Review of a minibinder against a MarR family regulator

Covering nonpolar surface without stranding nearby polar groups away from water is the chemical problem at this site. The target is a MarR family winged helix-turn-helix transcriptional regulator from Phenylobacterium sp., and the mostly helical patch in question mixes alanines and larger hydrophobic residues with glutamines, glutamates and an arginine. Every judgment of binding here comes from a score on a predicted interface, so structures and outcomes alike are computed rather than measured.

Target sequence: MSDEPDPYEALGRAIGLAQRRWTALFNEQMAAMGQTNLRWMALSRISEAPEGINQRELARKLGADEPSLARIIAALEAQGLVQRRRAANDRRAKMLQITPAAEAIHQEGVRISRELRAHAFGDLPEADLAAALRVLTHASARLAPRS

Starting binder: MTLEEHRKKRGIDPDKKQNAGVLVGVLLHYARQNPDSGITADHLKRAVAAAKKENGDTGKDARVTYAEVERHLEKVLAQ

Predicted complex (target, then binder):
């Protein structure tokens, strides 16, 4: 490792470490419920769309490729947490919706996420959080996949 | 609210095999809304593990019944 860190390299490493540690702690607390971070994220995004969300849009929101997301949706369906319904304005379109069985798992995941945010960021000034958000939002947009 | 009242409110059939992880989520949510129940995450982890072992499937997607988990939870709480 260089004695004088390149700030771009240091930031990239920090993003990776933070994400890995967040995911590990989240997965540990969700394991008894049969969930992983990605399954939870999919469930959470679907729950935010009370009228439903199609799979392509969900993949875009998660930054996931469609084949990988399809496997996650199948697992959530097998768990009874997600169902498909026809869109009101297009009977051929299938929309993803959570089931009543998903509410408890969703709420536990919200609680776990809130606790992790408080642990990781709770003692930081709002200005630092705002700056970090701007940086990560900029980078995520620049790194978005081209269709 | 009692555990039985909570189960009935959610419409859970106590004898139907279902995903063990889903049941843990339901019971954790109950425990947090009902702190006087004395139920902890560790109690639920142990109860579900025992129910899975009783069914011969300890996997992530193992299926158990609410009644099985509740029975083991009662044993764990009595310790």
């Amino acid at each position: 490792m260089s004695d004088e860190p390149d700030p771009y390299e240091a930031l990239g490493r920090a993003i990776g470490l933070a994400q890995r540690r967040w995911t590990a702690l989240f997965n540990e607390q969700m394991a008894a419920m049969g969930q992983t971070n990605l399954r939870w994220m999919a469930l959470s995004r679907i729950s935010e769309a009370p009228e439903g969300i199609n799979q392509r849009e969900l993949a875009r929101k998660l930054g996931a490729d469609e084949p990988s997301l399809a496997r996650i949706i199948a697992a959530l369906e097998a768990q009874g947490l997600v169902q498909r319904r026809r869109a009101a304005n297009d009977r051929r379109a299938k929309m993803l919706q959570i089931t009543p069985a998903a509410e408890a798992i969703h709420q536990e995941g919200v609680r776990i996420s809130r606790e992790l945010r408080a642990h990781a960021f709770g003692d930081l000034p709002e200005a630092d959080l705002a700056a970090a958000l701007r940086v990560l939002t900029h980078a995520s947009a620049r790194l978005a996949p081209r269709s | 609210m009692t555990l039985e009242e909570h189960r009935k409110k959610r419409g859970i059939d106590p004898d139907k095999k279902q995903n063990a992880g889903v049941l843990v989520g339901v019971l954790l949510h109950y425990a947090r809304q009902n702190p006087d129940s004395g139920i902890t995450a560790d109690h639920l982890k142990r109860a579900v593990a025992a129910a899975k072992k009783e069914n011969g499937d300890t996997g992530k997607d193992a299926r158990v019944t609410y009644a099985e988990v509740e029975r083991h939870l009662e044993k764990v709480l009595a310790q």

The starting design, which has no reliable predicted placement on the target, is the first running best.

Variant 1. V22M+V24W+G25Y+R32G ranks worse than the start. These mutations add bulk at three positions of binder helix 2 and remove the side chain from a fourth. Neither design docks convincingly, so contacts cannot explain the decline.

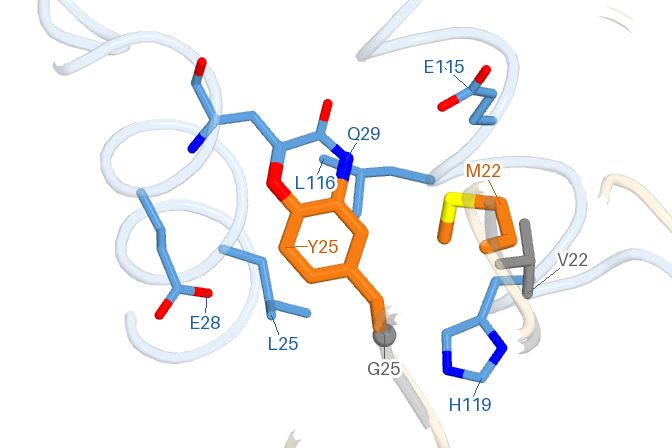
V22M and G25Y near target Leu25, Glu28, Gln29, Glu115, Leu116 and His119, with the old binder laid onto the new pose, old side chains gray, new ones orange and target residues blue. Each close-up shows one of several predicted models, with close polar atoms joined by dashes; the description keeps to bonds found in a majority of the models.

Variant 2. R32Q is inferior to the start by the score. A neutral amide replaces a positive charge on helix 2, and the binder's placement stays uncertain.

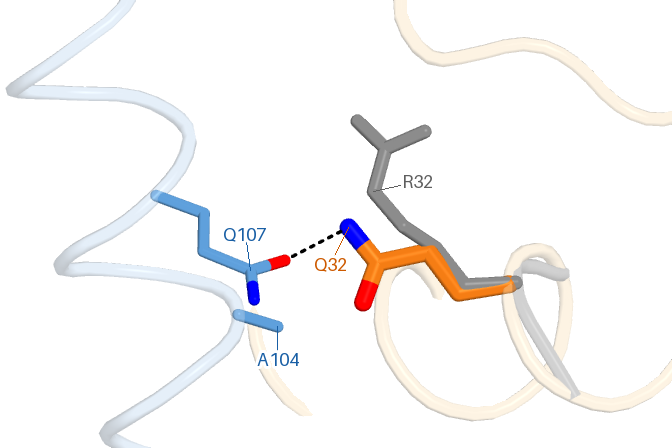
R32Q near target Ala104 and Gln107, with the old binder laid onto the new pose.

Variant 3. R32K also ranks worse. Lysine keeps the charge, which hints that arginine's shape or hydrogen bonding matters, but there is no trustworthy pose to check this against.

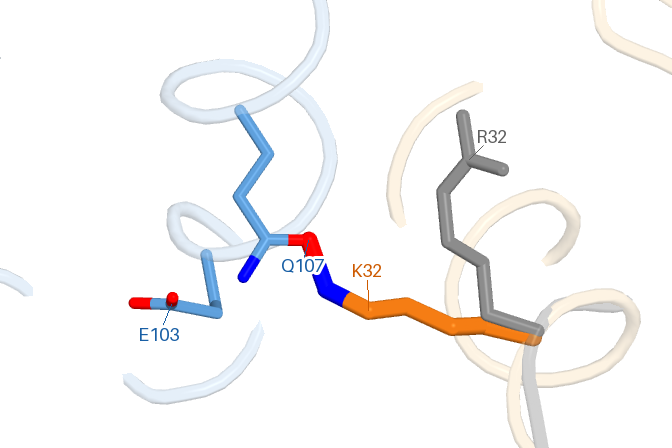
R32K near target Glu103 and Gln107, with the old binder laid onto the new pose.

Variant 4. V24F+E70L ranks far better and becomes the running best. The binder now takes a definite position, with its Phe24, on helix 2, resting against target Ala32 and Met33. An aromatic ring plausibly covers this nonpolar pair better than a short valine can. Binder Leu70, on helix 4, makes no lasting contact with the target, so Phe24 is the likelier cause, although neither mutation is tested alone.

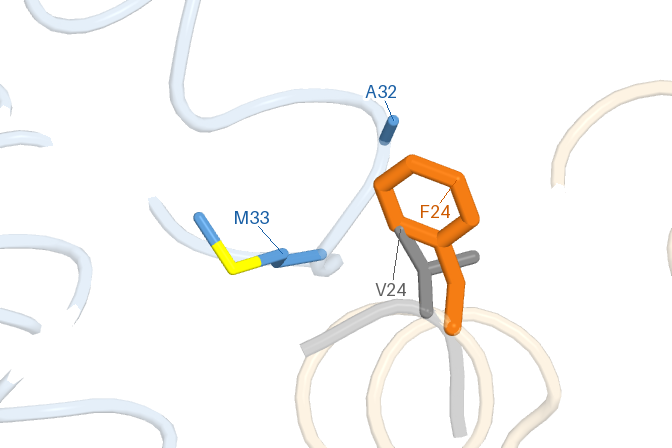
V24F with target Ala32 and Met33.

Variant 5. R10I+V22A+G25Q+L28K is far inferior by the score. In the running best, binder Arg10 on helix 1 forms a salt bridge with target Glu103, lies against Pro100 and Ala104, and hydrogen bonds to the backbone of Pro100 and, through its own backbone, Ala101. On helix 2, Val22 meets target Gln79 and Leu81, Gly25 grazes target Met33, Ile105 and Glu108, and Leu28 leans on Glu108. The variant has no dependable pose. A lost salt bridge, reduced packing and crowding at position 25 could all contribute.

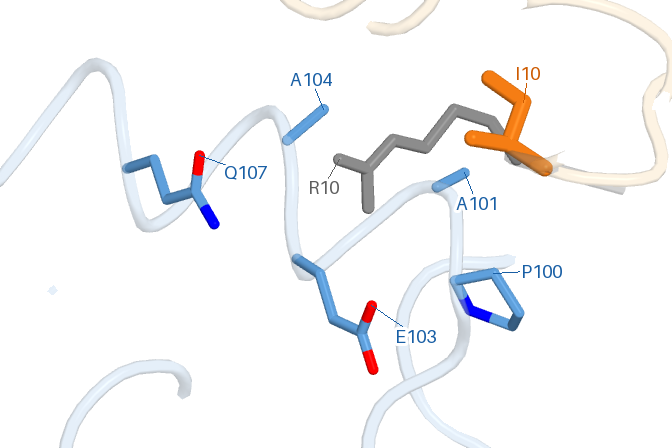
R10I laid onto the earlier pose, near target Pro100, Ala101, Glu103 and Ala104.

Variant 6. Q18V ranks far worse. Binder Gln18, in the loop before helix 2, only brushes target Gln79, and valine keeps no regular contact. Elsewhere, binder Arg10 loses its hydrogen bond to the target Pro100 backbone, while binder His29 gains one to target Glu108. These modest changes do not clearly explain so large a drop.

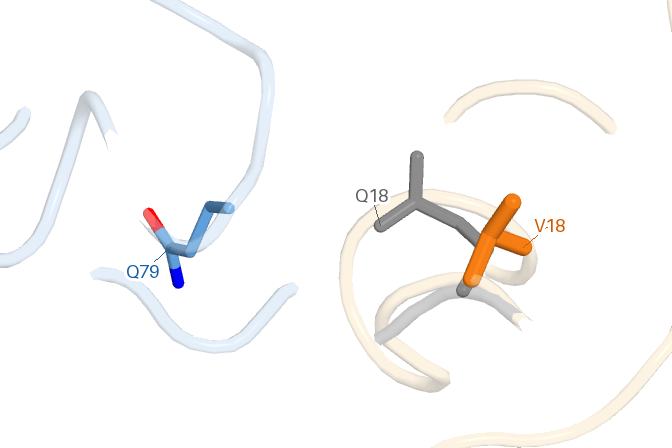
Q18V with target Gln79.

Variant 7. With Q18H+L28G, the design ranks far worse and its docking becomes uncertain. Histidine alters the light touch on target Gln79, and glycine removes the side chain that lay against target Glu108. Glycine may also loosen helix 2, but the two mutations' effects cannot be separated.

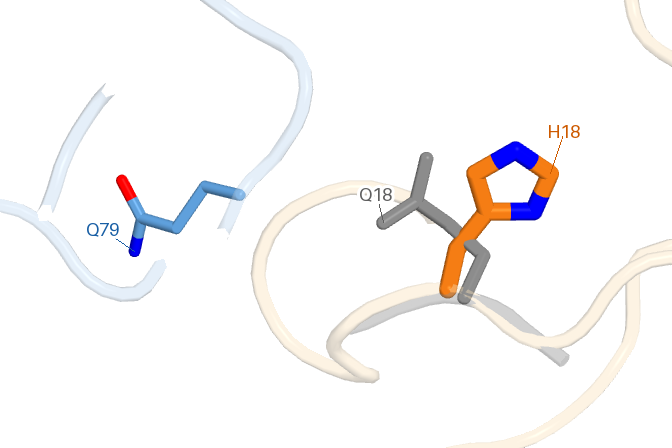
Q18H laid onto the earlier pose, near target Gln79.

Variant 8. K9F+G11W+L28H+R32Y is far inferior to the running best by the score. Binder Lys9, on helix 1, and Gly11, in the following loop, only skim target Pro100, while binder Leu28 and Arg32 lie against target Glu108 and Arg111. With rings at all four positions, no reliable placement remains, possibly because the interface cannot accommodate their shapes.

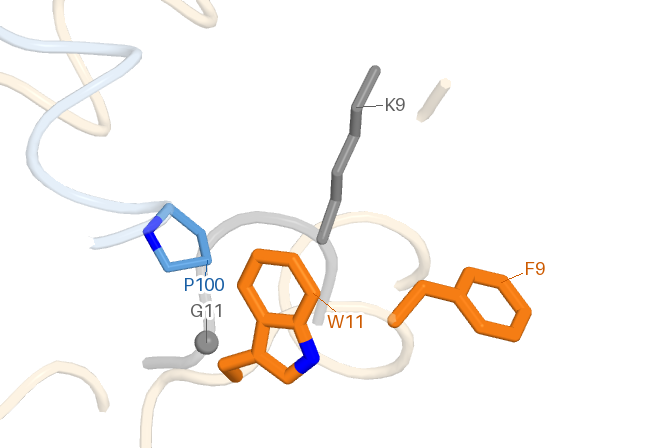
G11W and K9F laid onto the earlier pose, near target Pro100.

Variant 9. Q18H+F24W+R32E+Q33N ranks far worse. Binder Arg32 sits close to the like charge of target Arg111, so glutamate looks complementary, yet the variant has no settled pose. Tryptophan may fit target Ala32 and Met33 less well than phenylalanine. With position 18 and the noncontacting position 33 also changed, the charge reversal cannot be judged on its own.

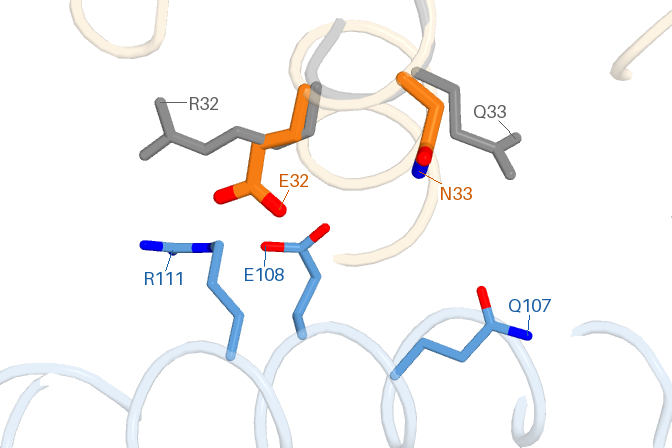
R32E and Q33N laid onto the earlier pose, near target Gln107, Glu108 and Arg111.

Variant 10. R10E+R63K is far inferior by the score, and the pose is no longer dependable. Glutamate at binder position 10 would face target Glu103, turning a salt bridge into repulsion. That seems a likelier cause than the conservative change at binder Arg63, a loop residue that only grazes target Ala78, though neither is isolated.

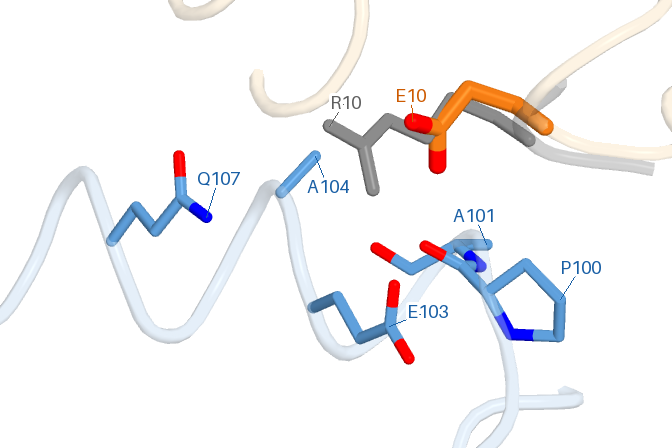
R10E laid onto the earlier pose, near target Pro100, Ala101, Glu103 and Ala104.

Variant 11. Q33E ranks better and joins V24F+E70L in the running best. Binder Gln33, on helix 2, has no regular partner on the target, whereas glutamate just reaches target Gln107. So light a contact explains little. The negative charge may help offset the neighboring positive charges of binder Arg32 and target Arg111, although no salt bridge appears.

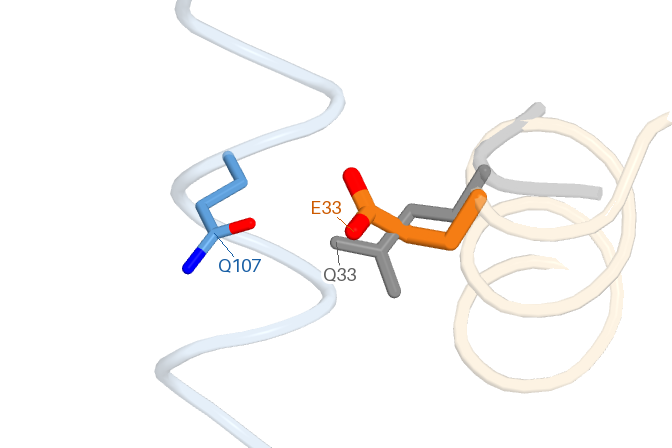
Q33E with target Gln107.

Variant 12. R10Y+Q18V+G21S+A67T is superior by the score, and all four mutations are carried forward. Binder Tyr10 gives up arginine's salt bridge and its hydrogen bond to target Pro100, but lies across Pro100, Glu103 and Ala104 and keeps the backbone hydrogen bond with Ala101. On helix 2, Ser21 nestles against target Met33, which glycine only brushed, and binder Leu28 now meets Met33 too. Against that, binder Val26 eases off target Ala101, and Val18 loses a hydrogen bond to the target Gln79 backbone that Gln18 makes in variant 11. Thr67, on helix 4, stays clear of the target. Added packing may outweigh the lost polar contacts, but no single mutation can be credited, least of all Q18V, which ranks far worse alone in variant 6.

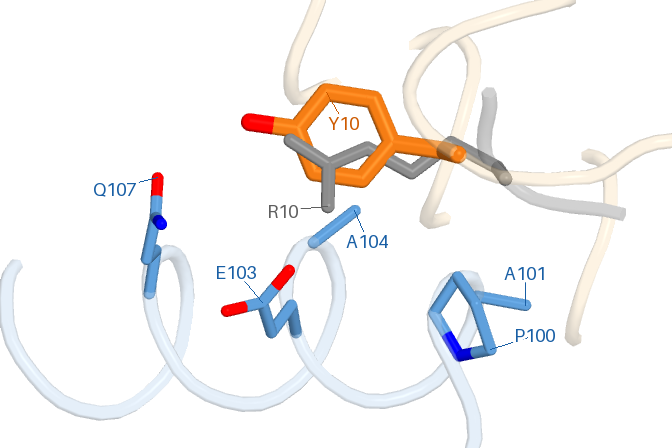
R10Y with target Pro100, Ala101, Glu103, Ala104 and Gln107.

Variant 13. E4D+H43Q ranks about level with the running best and is not kept. These positions, on binder helices 1 and 3, have no sustained target contact before or after, which fits the lack of effect.

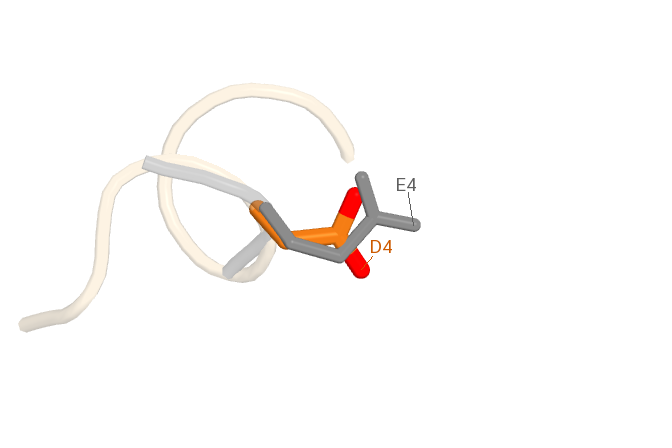
E4D, with no target residue close enough to be drawn.

Variant 14. V26L ranks far worse. Binder Val26, on helix 2, lightly touches target Ala101, Ala104 and Ile105, whereas leucine presses on Ala101 and the pose shifts. Binder Ser21 gains hydrogen bonds to target Gln35 and the Met33 backbone, and binder Val22 reaches target Gly80. However, binder Tyr10 loses its backbone bond with target Ala101 and its packing against Glu103 and Ala104. The longer side chain probably acts as a wedge, costing more than the new contacts return.

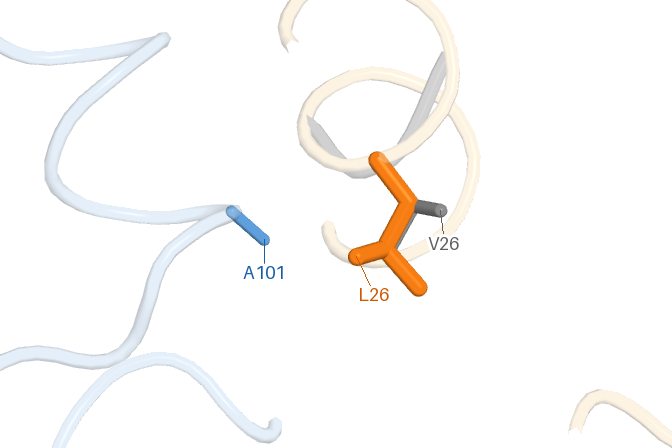
V26L near target Ala101, with the old binder laid onto the new pose.

Variant 15. L3K is inferior by the score. Neither side chain at this helix 1 position engages the target. Even so, binder Tyr10 loses its packing against target Pro100 and Glu103, and binder Leu28 leaves target Met33, while binder His29 gains a hydrogen bond to target Glu108. The effect appears indirect, perhaps through the seating of helix 1.

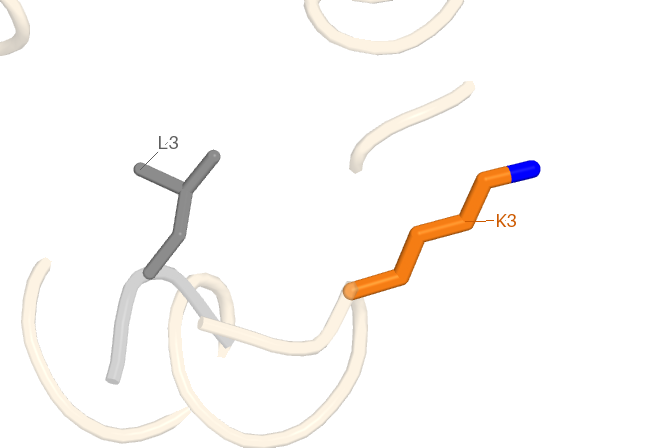
L3K, with the old binder laid onto the new pose and no target residue close enough to be drawn.

Variant 16. R32I+E33Q ranks far worse, and the binder adopts a different pose. Its Ile32 sits against target Ala104, whereas arginine lay along target Arg111, and the return to Gln33 loses the touch on target Gln107. Undoing the gain of variant 11 probably contributes, and a short, branched side chain may be a poor substitute for arginine's reach.

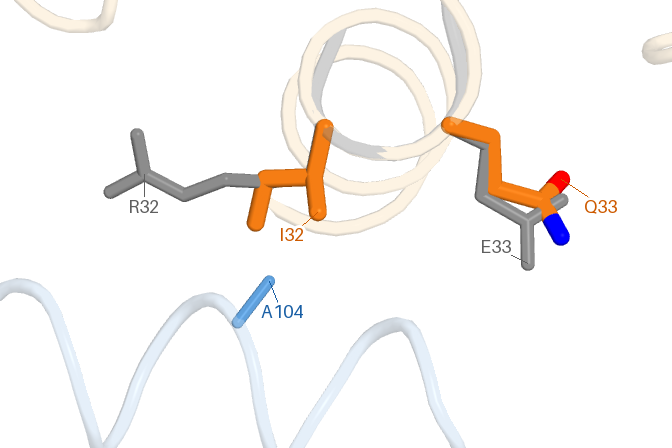
R32I and E33Q with target Ala104, the old binder laid onto the new pose.

Variant 17. N19W+L28F+R32W+E33D is far inferior by the score. In the running best, the binder's loop residue Asn19 rests on target Gln79, its Leu28 on target Met33 and its Arg32 on target Arg111. The variant cannot be placed reliably. Large rings may overfill these contacts, and aspartate may fall short of target Gln107.

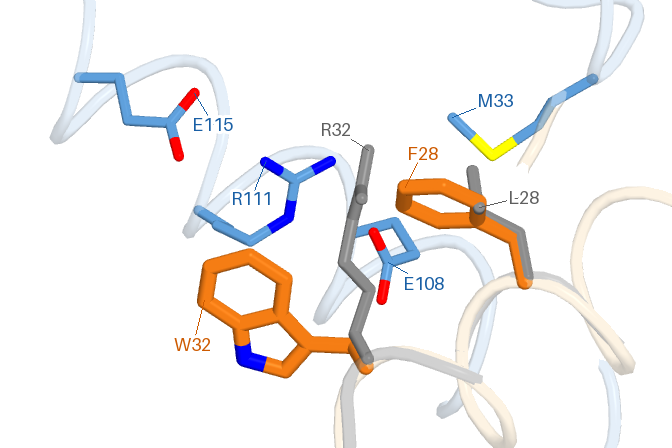
R32W and L28F laid onto the earlier pose, near target Met33, Glu108, Arg111 and Glu115.

The overall best is variant 12, which carries R10Y+Q18V+G21S+V24F+Q33E+A67T+E70L. It ranks far better than the start, and its interface is predicted with confidence.

Final binder: MTLEEHRKKYGIDPDKKVNASVLFGVLLHYARENPDSGITADHLKRAVAAAKKENGDTGKDARVTYTEVLRHLEKVLAQ

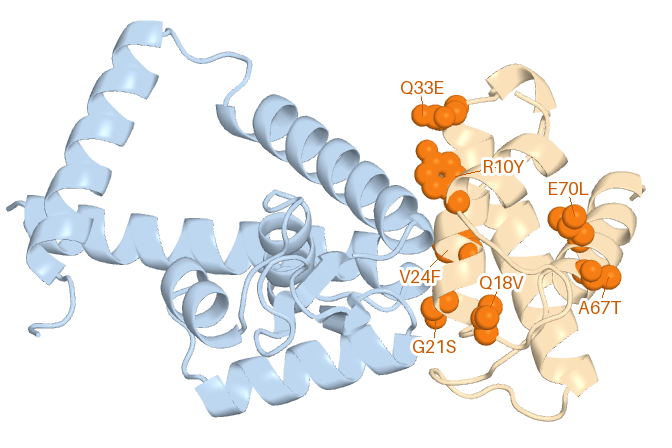
The whole final complex, with the target pale blue, the binder pale orange and side chains that differ from the start as orange spheres.

The predictions favor a binder whose helix 2 surrounds target Met33, with phenylalanine at position 24, a small residue such as serine at 21 and leucine at 28. Binder Asn19 and Val22 extend the interface over target Gln79, with Val22 also covering target Leu81. At binder position 10, tyrosine or arginine can span target Pro100 to Ala104 while the backbone bonds to Ala101. Binder His29, never varied, lies against target Ala104, Gln107 and Glu108 and hydrogen bonds to Gln107. Glutamate is favored over glutamine at binder position 33, and every variant that replaces Arg32 ranks worse, despite the like charge of target Arg111.

The predictions disfavor lengthening binder Val26 to leucine, placing lysine at position 3 and introducing Val18 on its own. On the weaker evidence of combined mutations, they also argue against an acidic residue facing target Glu103, replacing binder Leu28, and adding several large rings to the interface at once.